# Substitutions in an antibody Fv against the ribonuclease D HRDC domain

The target is the HRDC domain of ribonuclease D from Musicola paradisiaca.

Target sequence: KGRHLACLQKLADWRLRKARERDSAVNFIVREEHLGQVARYLPGSLGELGALGLSGPEIRYHGKTLLELVAETQTMDAAE

Starting Fv: VH: EVTLKESGPALVKPTQTLTLTCTFSGFALNRRGLSVGWIRQPPGKALEWLANINYNDQEYYNPSLKNRLTISKDTSKNQVVLTMTNMDPVDTATYYCARTLNDIFDVWGQGTMVTVSS VL: DIQMTQSPSSLSASVGDRVTITCLASEDIDNNLAWYQQKPGKAPKLLIYAADKLQSGVPSRFSGSGSGTDYTLTISSLQPEDFATYYCQQTLFMPYTFGGGTKVEIK

Numbering is sequential along each chain. The site spans target helices and loops from Y41 to R60, flanked by R3, H4 and Q74. Every structure and binding effect described here is computed, not measured.

## Step 1: heavy-chain R32->P

R32->P gives a better predicted binder and becomes the parent sequence. Proline rests against target A71 and Q74, as arginine does. Elsewhere, hydrogen bonds form to target R3, Y41 and E48, while one to Q74 and a salt bridge to R60 disappear. Proline may help by stiffening the loop.

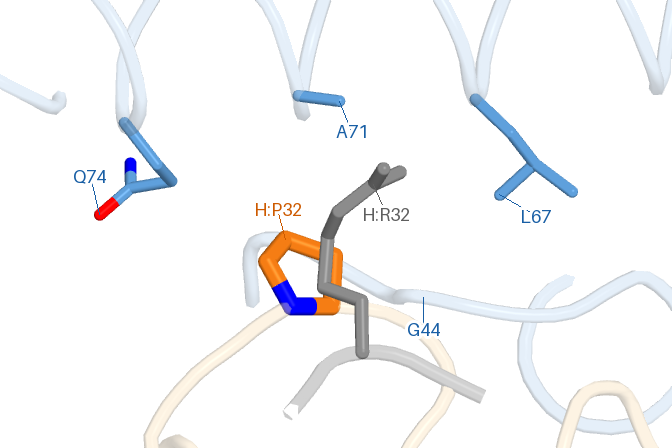
Heavy-chain R32->P, old side chain gray and new orange, with target A71 and Q74 in blue. The close-ups each come from a single predicted structure, whose polar contacts are dashed; a bond that most other predictions lack is treated as absent in the text.

## Step 2: heavy-chain P32->N

With P32->N, the design ranks lower. Asparagine keeps the contact with target A71 and bonds to Q74 through its backbone, but heavy-chain G33 loses its backbone hydrogen bond to target G44, possibly because the loop loosens. Proline stays.

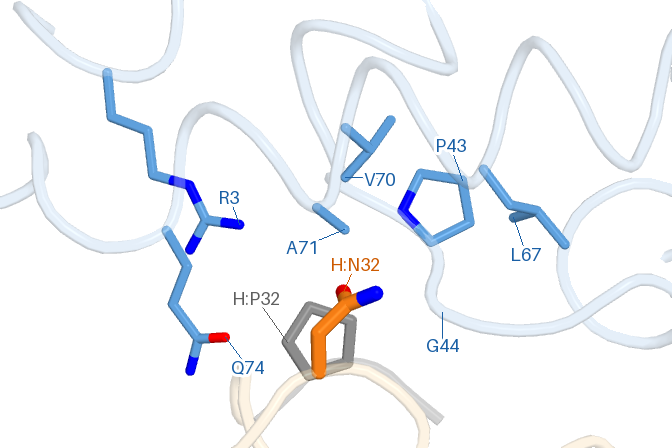
Heavy-chain P32->N near target G44, A71 and Q74.

## Step 3: heavy-chain G33->Y/Q58->L/D103->E, light-chain M94->T

The modelled interface deteriorates under these substitutions, and none is kept. Tyrosine replaces glycine's bond to target G44 with packing on G44 and L67. The longer glutamate retains aspartate's hydrogen bond to target L46 but loses those to S45 and G47. Threonine gives up target E48 and A51, while leucine reaches beyond Y41 to E48 and L52. The added packing may not repay the lost bonds.

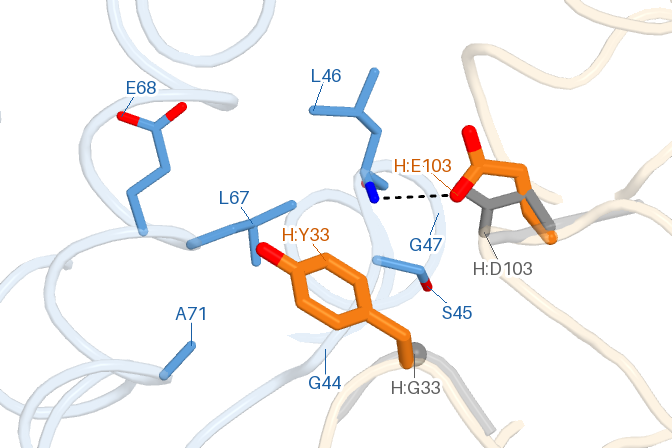
Heavy-chain G33->Y/D103->E with target G44 through G47 and L67.

## Step 4: heavy-chain Y60->F

Y60->F leaves the ranking about level and is not adopted. Either ring lies against target E48 and A51, suggesting that the hydroxyl matters little, although some hydrogen bonds elsewhere drop out.

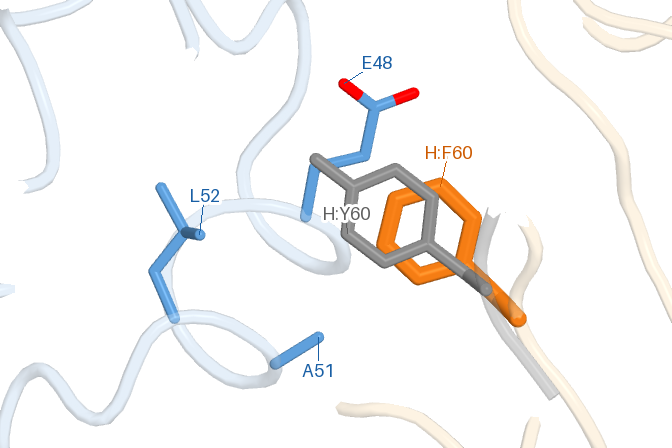
Heavy-chain Y60->F beside target E48, A51 and L52.

## Step 5: heavy-chain N56->R, light-chain F93->M

This pair ranks higher and becomes the parent sequence. Methionine keeps phenylalanine's contact with target I59, exchanging G56 and R60 for G50, while light-chain D28 and D30 engage target R60. Arginine still touches target L42, but loses hydrogen bonds to R3 and Y41 and sits near R3's positive charge. The light-chain rearrangement looks more favorable, though neither substitution is tested alone.

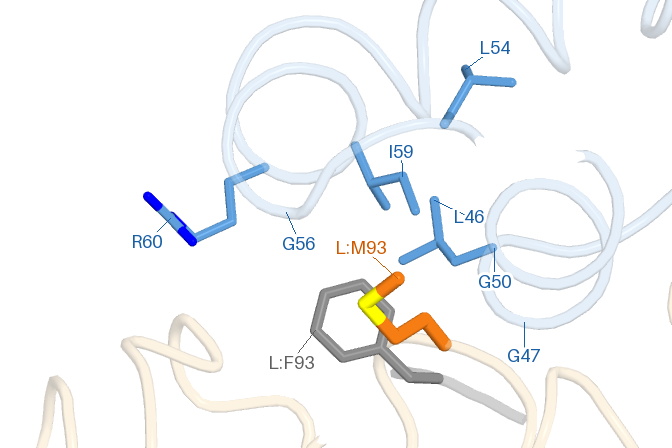
Light-chain F93->M among target G50, G56, I59 and R60.

## Step 6: heavy-chain G33->R/Q58->M/D103->T, light-chain E27->N

The result is a far poorer predicted binder, and it is discarded. Arginine only grazes target G44, losing glycine's bond. Threonine touches target L46 but makes none of aspartate's hydrogen bonds. Methionine preserves contact with target Y41, and asparagine loses only faint contacts. The losses at heavy-chain 33 and 103 are the likeliest cause.

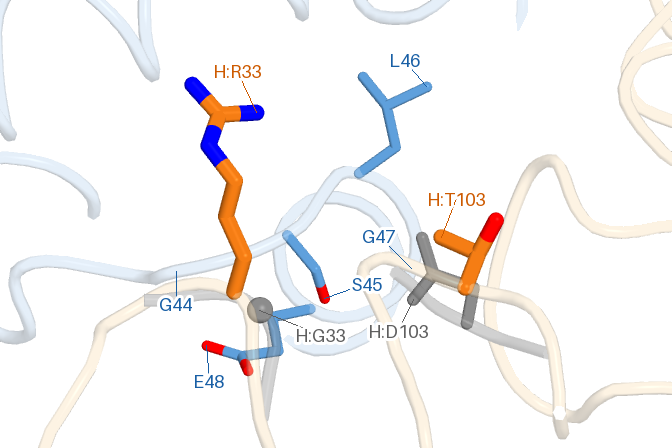
Heavy-chain G33->R/D103->T with target G44 through E48.

## Step 7: heavy-chain Q58->N

Predicted binding is essentially unchanged by Q58->N. The shorter amide trades packing against target Y41 for a hydrogen bond to its backbone, apparently an even exchange. The parent sequence keeps glutamine.

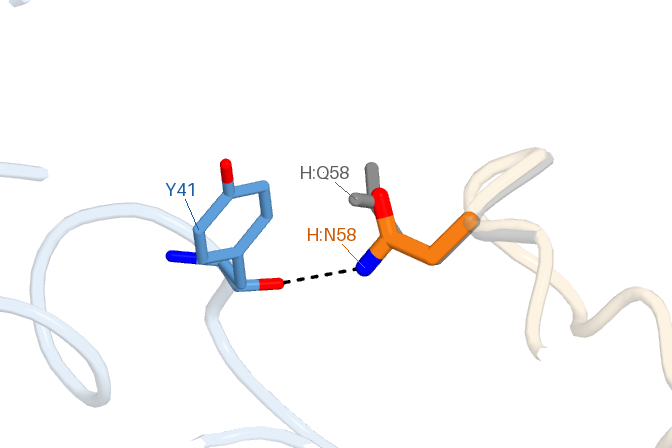
Heavy-chain Q58->N next to target Y41.

## Step 8: heavy-chain R31->K, light-chain N31->K

With both lysines, the design ranks about the same, and they are set aside. Neither position holds a lasting contact with the target before or after.

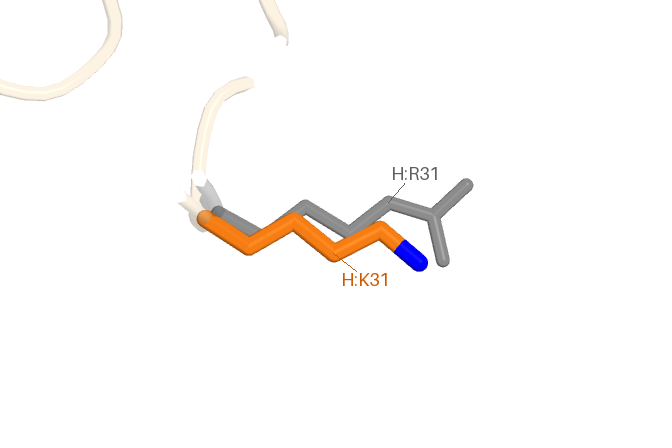
Heavy-chain R31->K, with no target residue near enough to draw.

## Step 9: heavy-chain G33->H/R56->L/Y60->H, light-chain E27->W

Here the modelled interface deteriorates sharply, so the parent sequence stands. Heavy-chain H33 bonds to the target G44 backbone, replacing glycine's backbone-to-backbone link. Leucine retains contact with target L42, the other histidine still meets E48 and A51, and tryptophan settles against G56. These modest changes do not explain so large a drop, though replacing glycine is again a suspect.

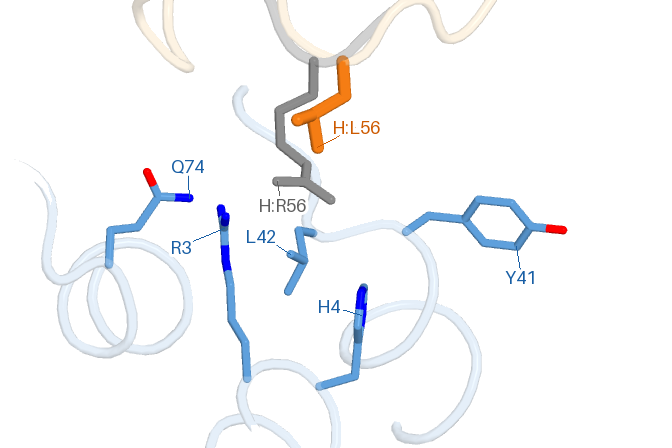
Heavy-chain R56->L near target R3, Y41 and L42.

## Step 10: heavy-chain Q58->F/Y60->M

Q58->F/Y60->M yields a comparable predicted binder and is not carried forward. Phenylalanine adds target A51 and L52 to glutamine's Y41 contact, and methionine covers E48 and A51 as tyrosine does. This patch seems to accept varied side chains.

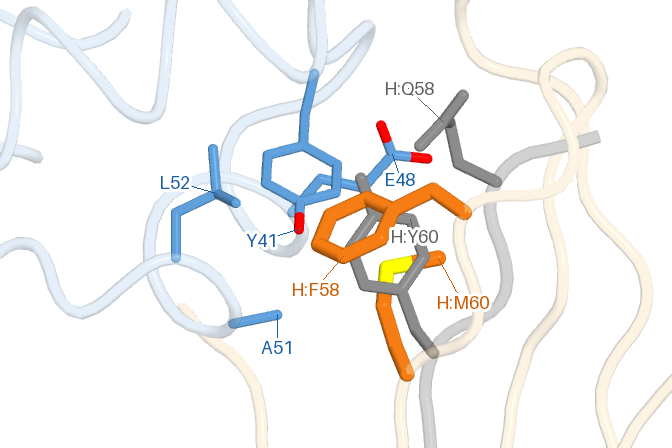
Heavy-chain Q58->F/Y60->M with target Y41, E48, A51 and L52.

## Step 11: heavy-chain D57->S/E59->Q

The ranking holds steady with D57->S/E59->Q, and the parent sequence is retained. Neither the acids nor their neutral replacements engage the target consistently, so these charges probably contribute little.

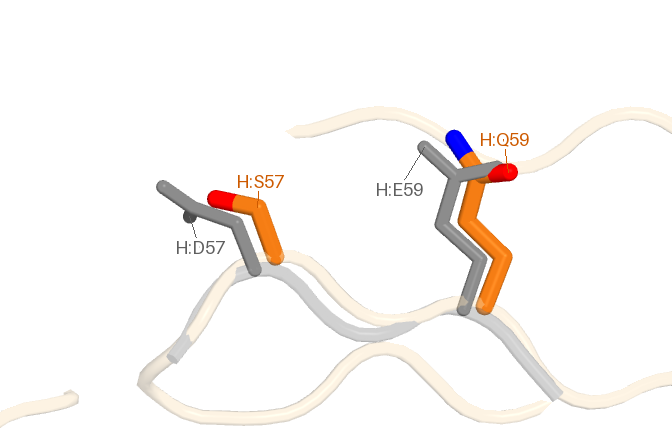
Heavy-chain D57->S/E59->Q, with no target residue in drawing range.

## Step 12: heavy-chain Q58->F, light-chain D28->Y

This combination ranks slightly lower and is dropped. Phenylalanine, like glutamine, leans on target Y41. Tyrosine still touches target R60, but aspartate's salt bridge and backbone hydrogen bond are gone. Losing that charge pairing plausibly explains the small cost.

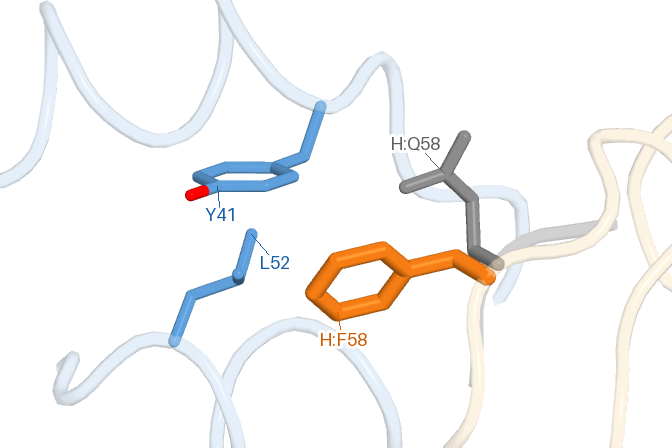
Heavy-chain Q58->F beside target Y41 and L52.

## Step 13: heavy-chain A28->L/Y55->P/Y60->F, light-chain N31->K

The modelled interface improves slightly, and all four substitutions enter the parent sequence. Heavy-chain 28 and light-chain 31 remain without stable target contacts. Proline gives up tyrosine's hydrogen bond to target Q74, and phenylalanine maintains the packing against E48 and A51. The contacts do not account for the gain.

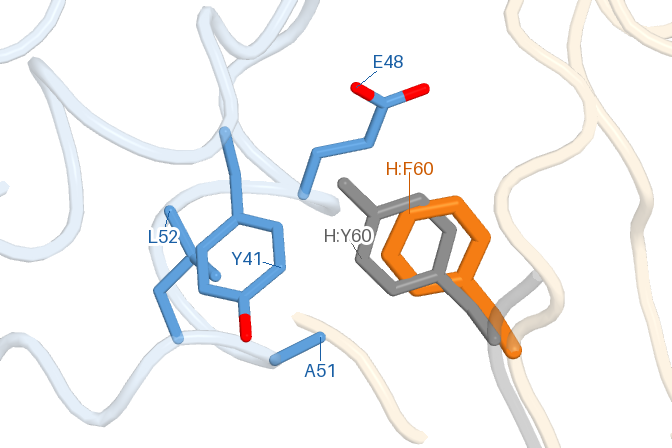
Heavy-chain Y60->F with target Y41, E48, A51 and L52.

## Step 14: heavy-chain N54->H, light-chain D28->Y

Together these make a far poorer predicted binder, and neither is kept. Histidine preserves the hydrogen bond to target E48 and adds packing, but heavy-chain G33 loses its bond to target G44. Target R60 loses salt bridges to light-chain 27 and 28 while gaining one to light-chain D30. Since D28->Y accompanies only a slight decline in step 12, the bulkier histidine may be responsible for much of this one.

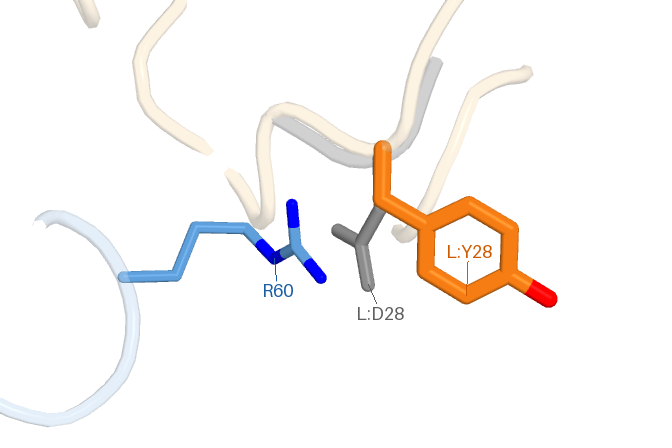
Light-chain D28->Y beside target R60.

## Step 15: heavy-chain F60->Y

F60->Y ranks about level with the parent sequence, which keeps phenylalanine. Both rings contact target E48 and A51. As in step 4, the hydroxyl seems dispensable, so the gain in step 13 probably arises among the other substitutions.

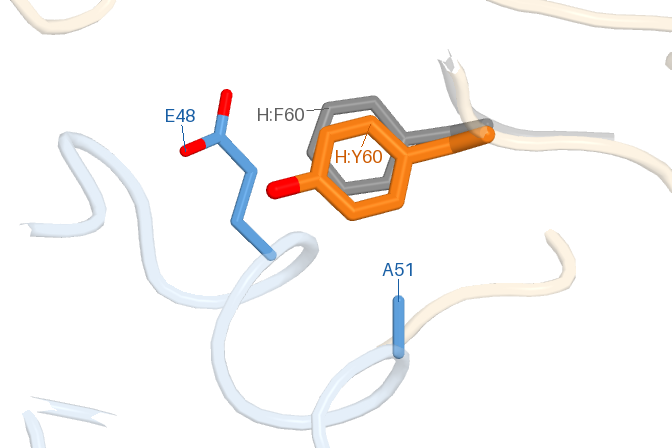
Heavy-chain F60->Y with target E48 and A51.

## The final design and what the predictions favor

The best design comes from step 13 and ranks far higher than the start, with a confidently predicted interface. It carries heavy-chain A28->L/R32->P/Y55->P/N56->R/Y60->F and light-chain N31->K/F93->M.

Final Fv: VH: EVTLKESGPALVKPTQTLTLTCTFSGFLLNRPGLSVGWIRQPPGKALEWLANINPRDQEFYNPSLKNRLTISKDTSKNQVVLTMTNMDPVDTATYYCARTLNDIFDVWGQGTMVTVSS VL: DIQMTQSPSSLSASVGDRVTITCLASEDIDKNLAWYQQKPGKAPKLLIYAADKLQSGVPSRFSGSGSGTDYTLTISSLQPEDFATYYCQQTLMMPYTFGGGTKVEIK

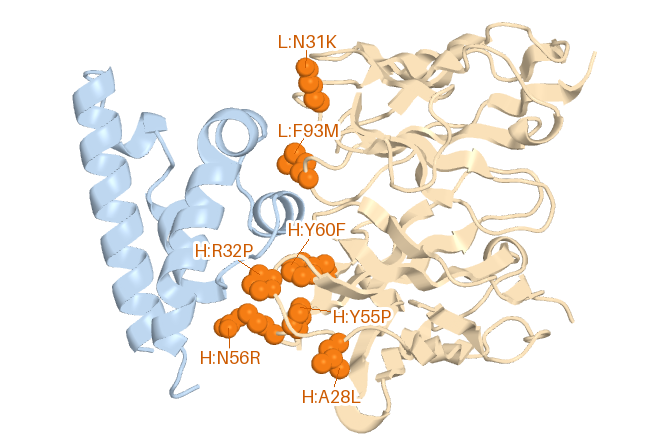
The final complex, target pale blue and binder pale orange, with side chains that differ from the start as orange spheres.

The predictions favor compact hydrogen-bonding partners along target G44 to E48. Heavy-chain G33 pairs with the target G44 backbone, heavy-chain D103 bonds to target S45 and the L46 and G47 backbone, and heavy-chain N54 bonds to target E48. Nearby, proline outranks arginine and asparagine at heavy-chain 32.

Target R60 appears to prefer acidic neighbors, supplied by light-chain E27, D28 and D30. Nonpolar light-chain L92, M93 and M94 cover target G47, G50, A51 and I59. Heavy-chain 58 and 60 tolerate several side chains, with no evident reward for extra packing.

The models argue against enlarging heavy-chain G33 or N54, replacing heavy-chain D103, or removing the charge of light-chain D28, although each of these cautions is inferred from combined substitutions.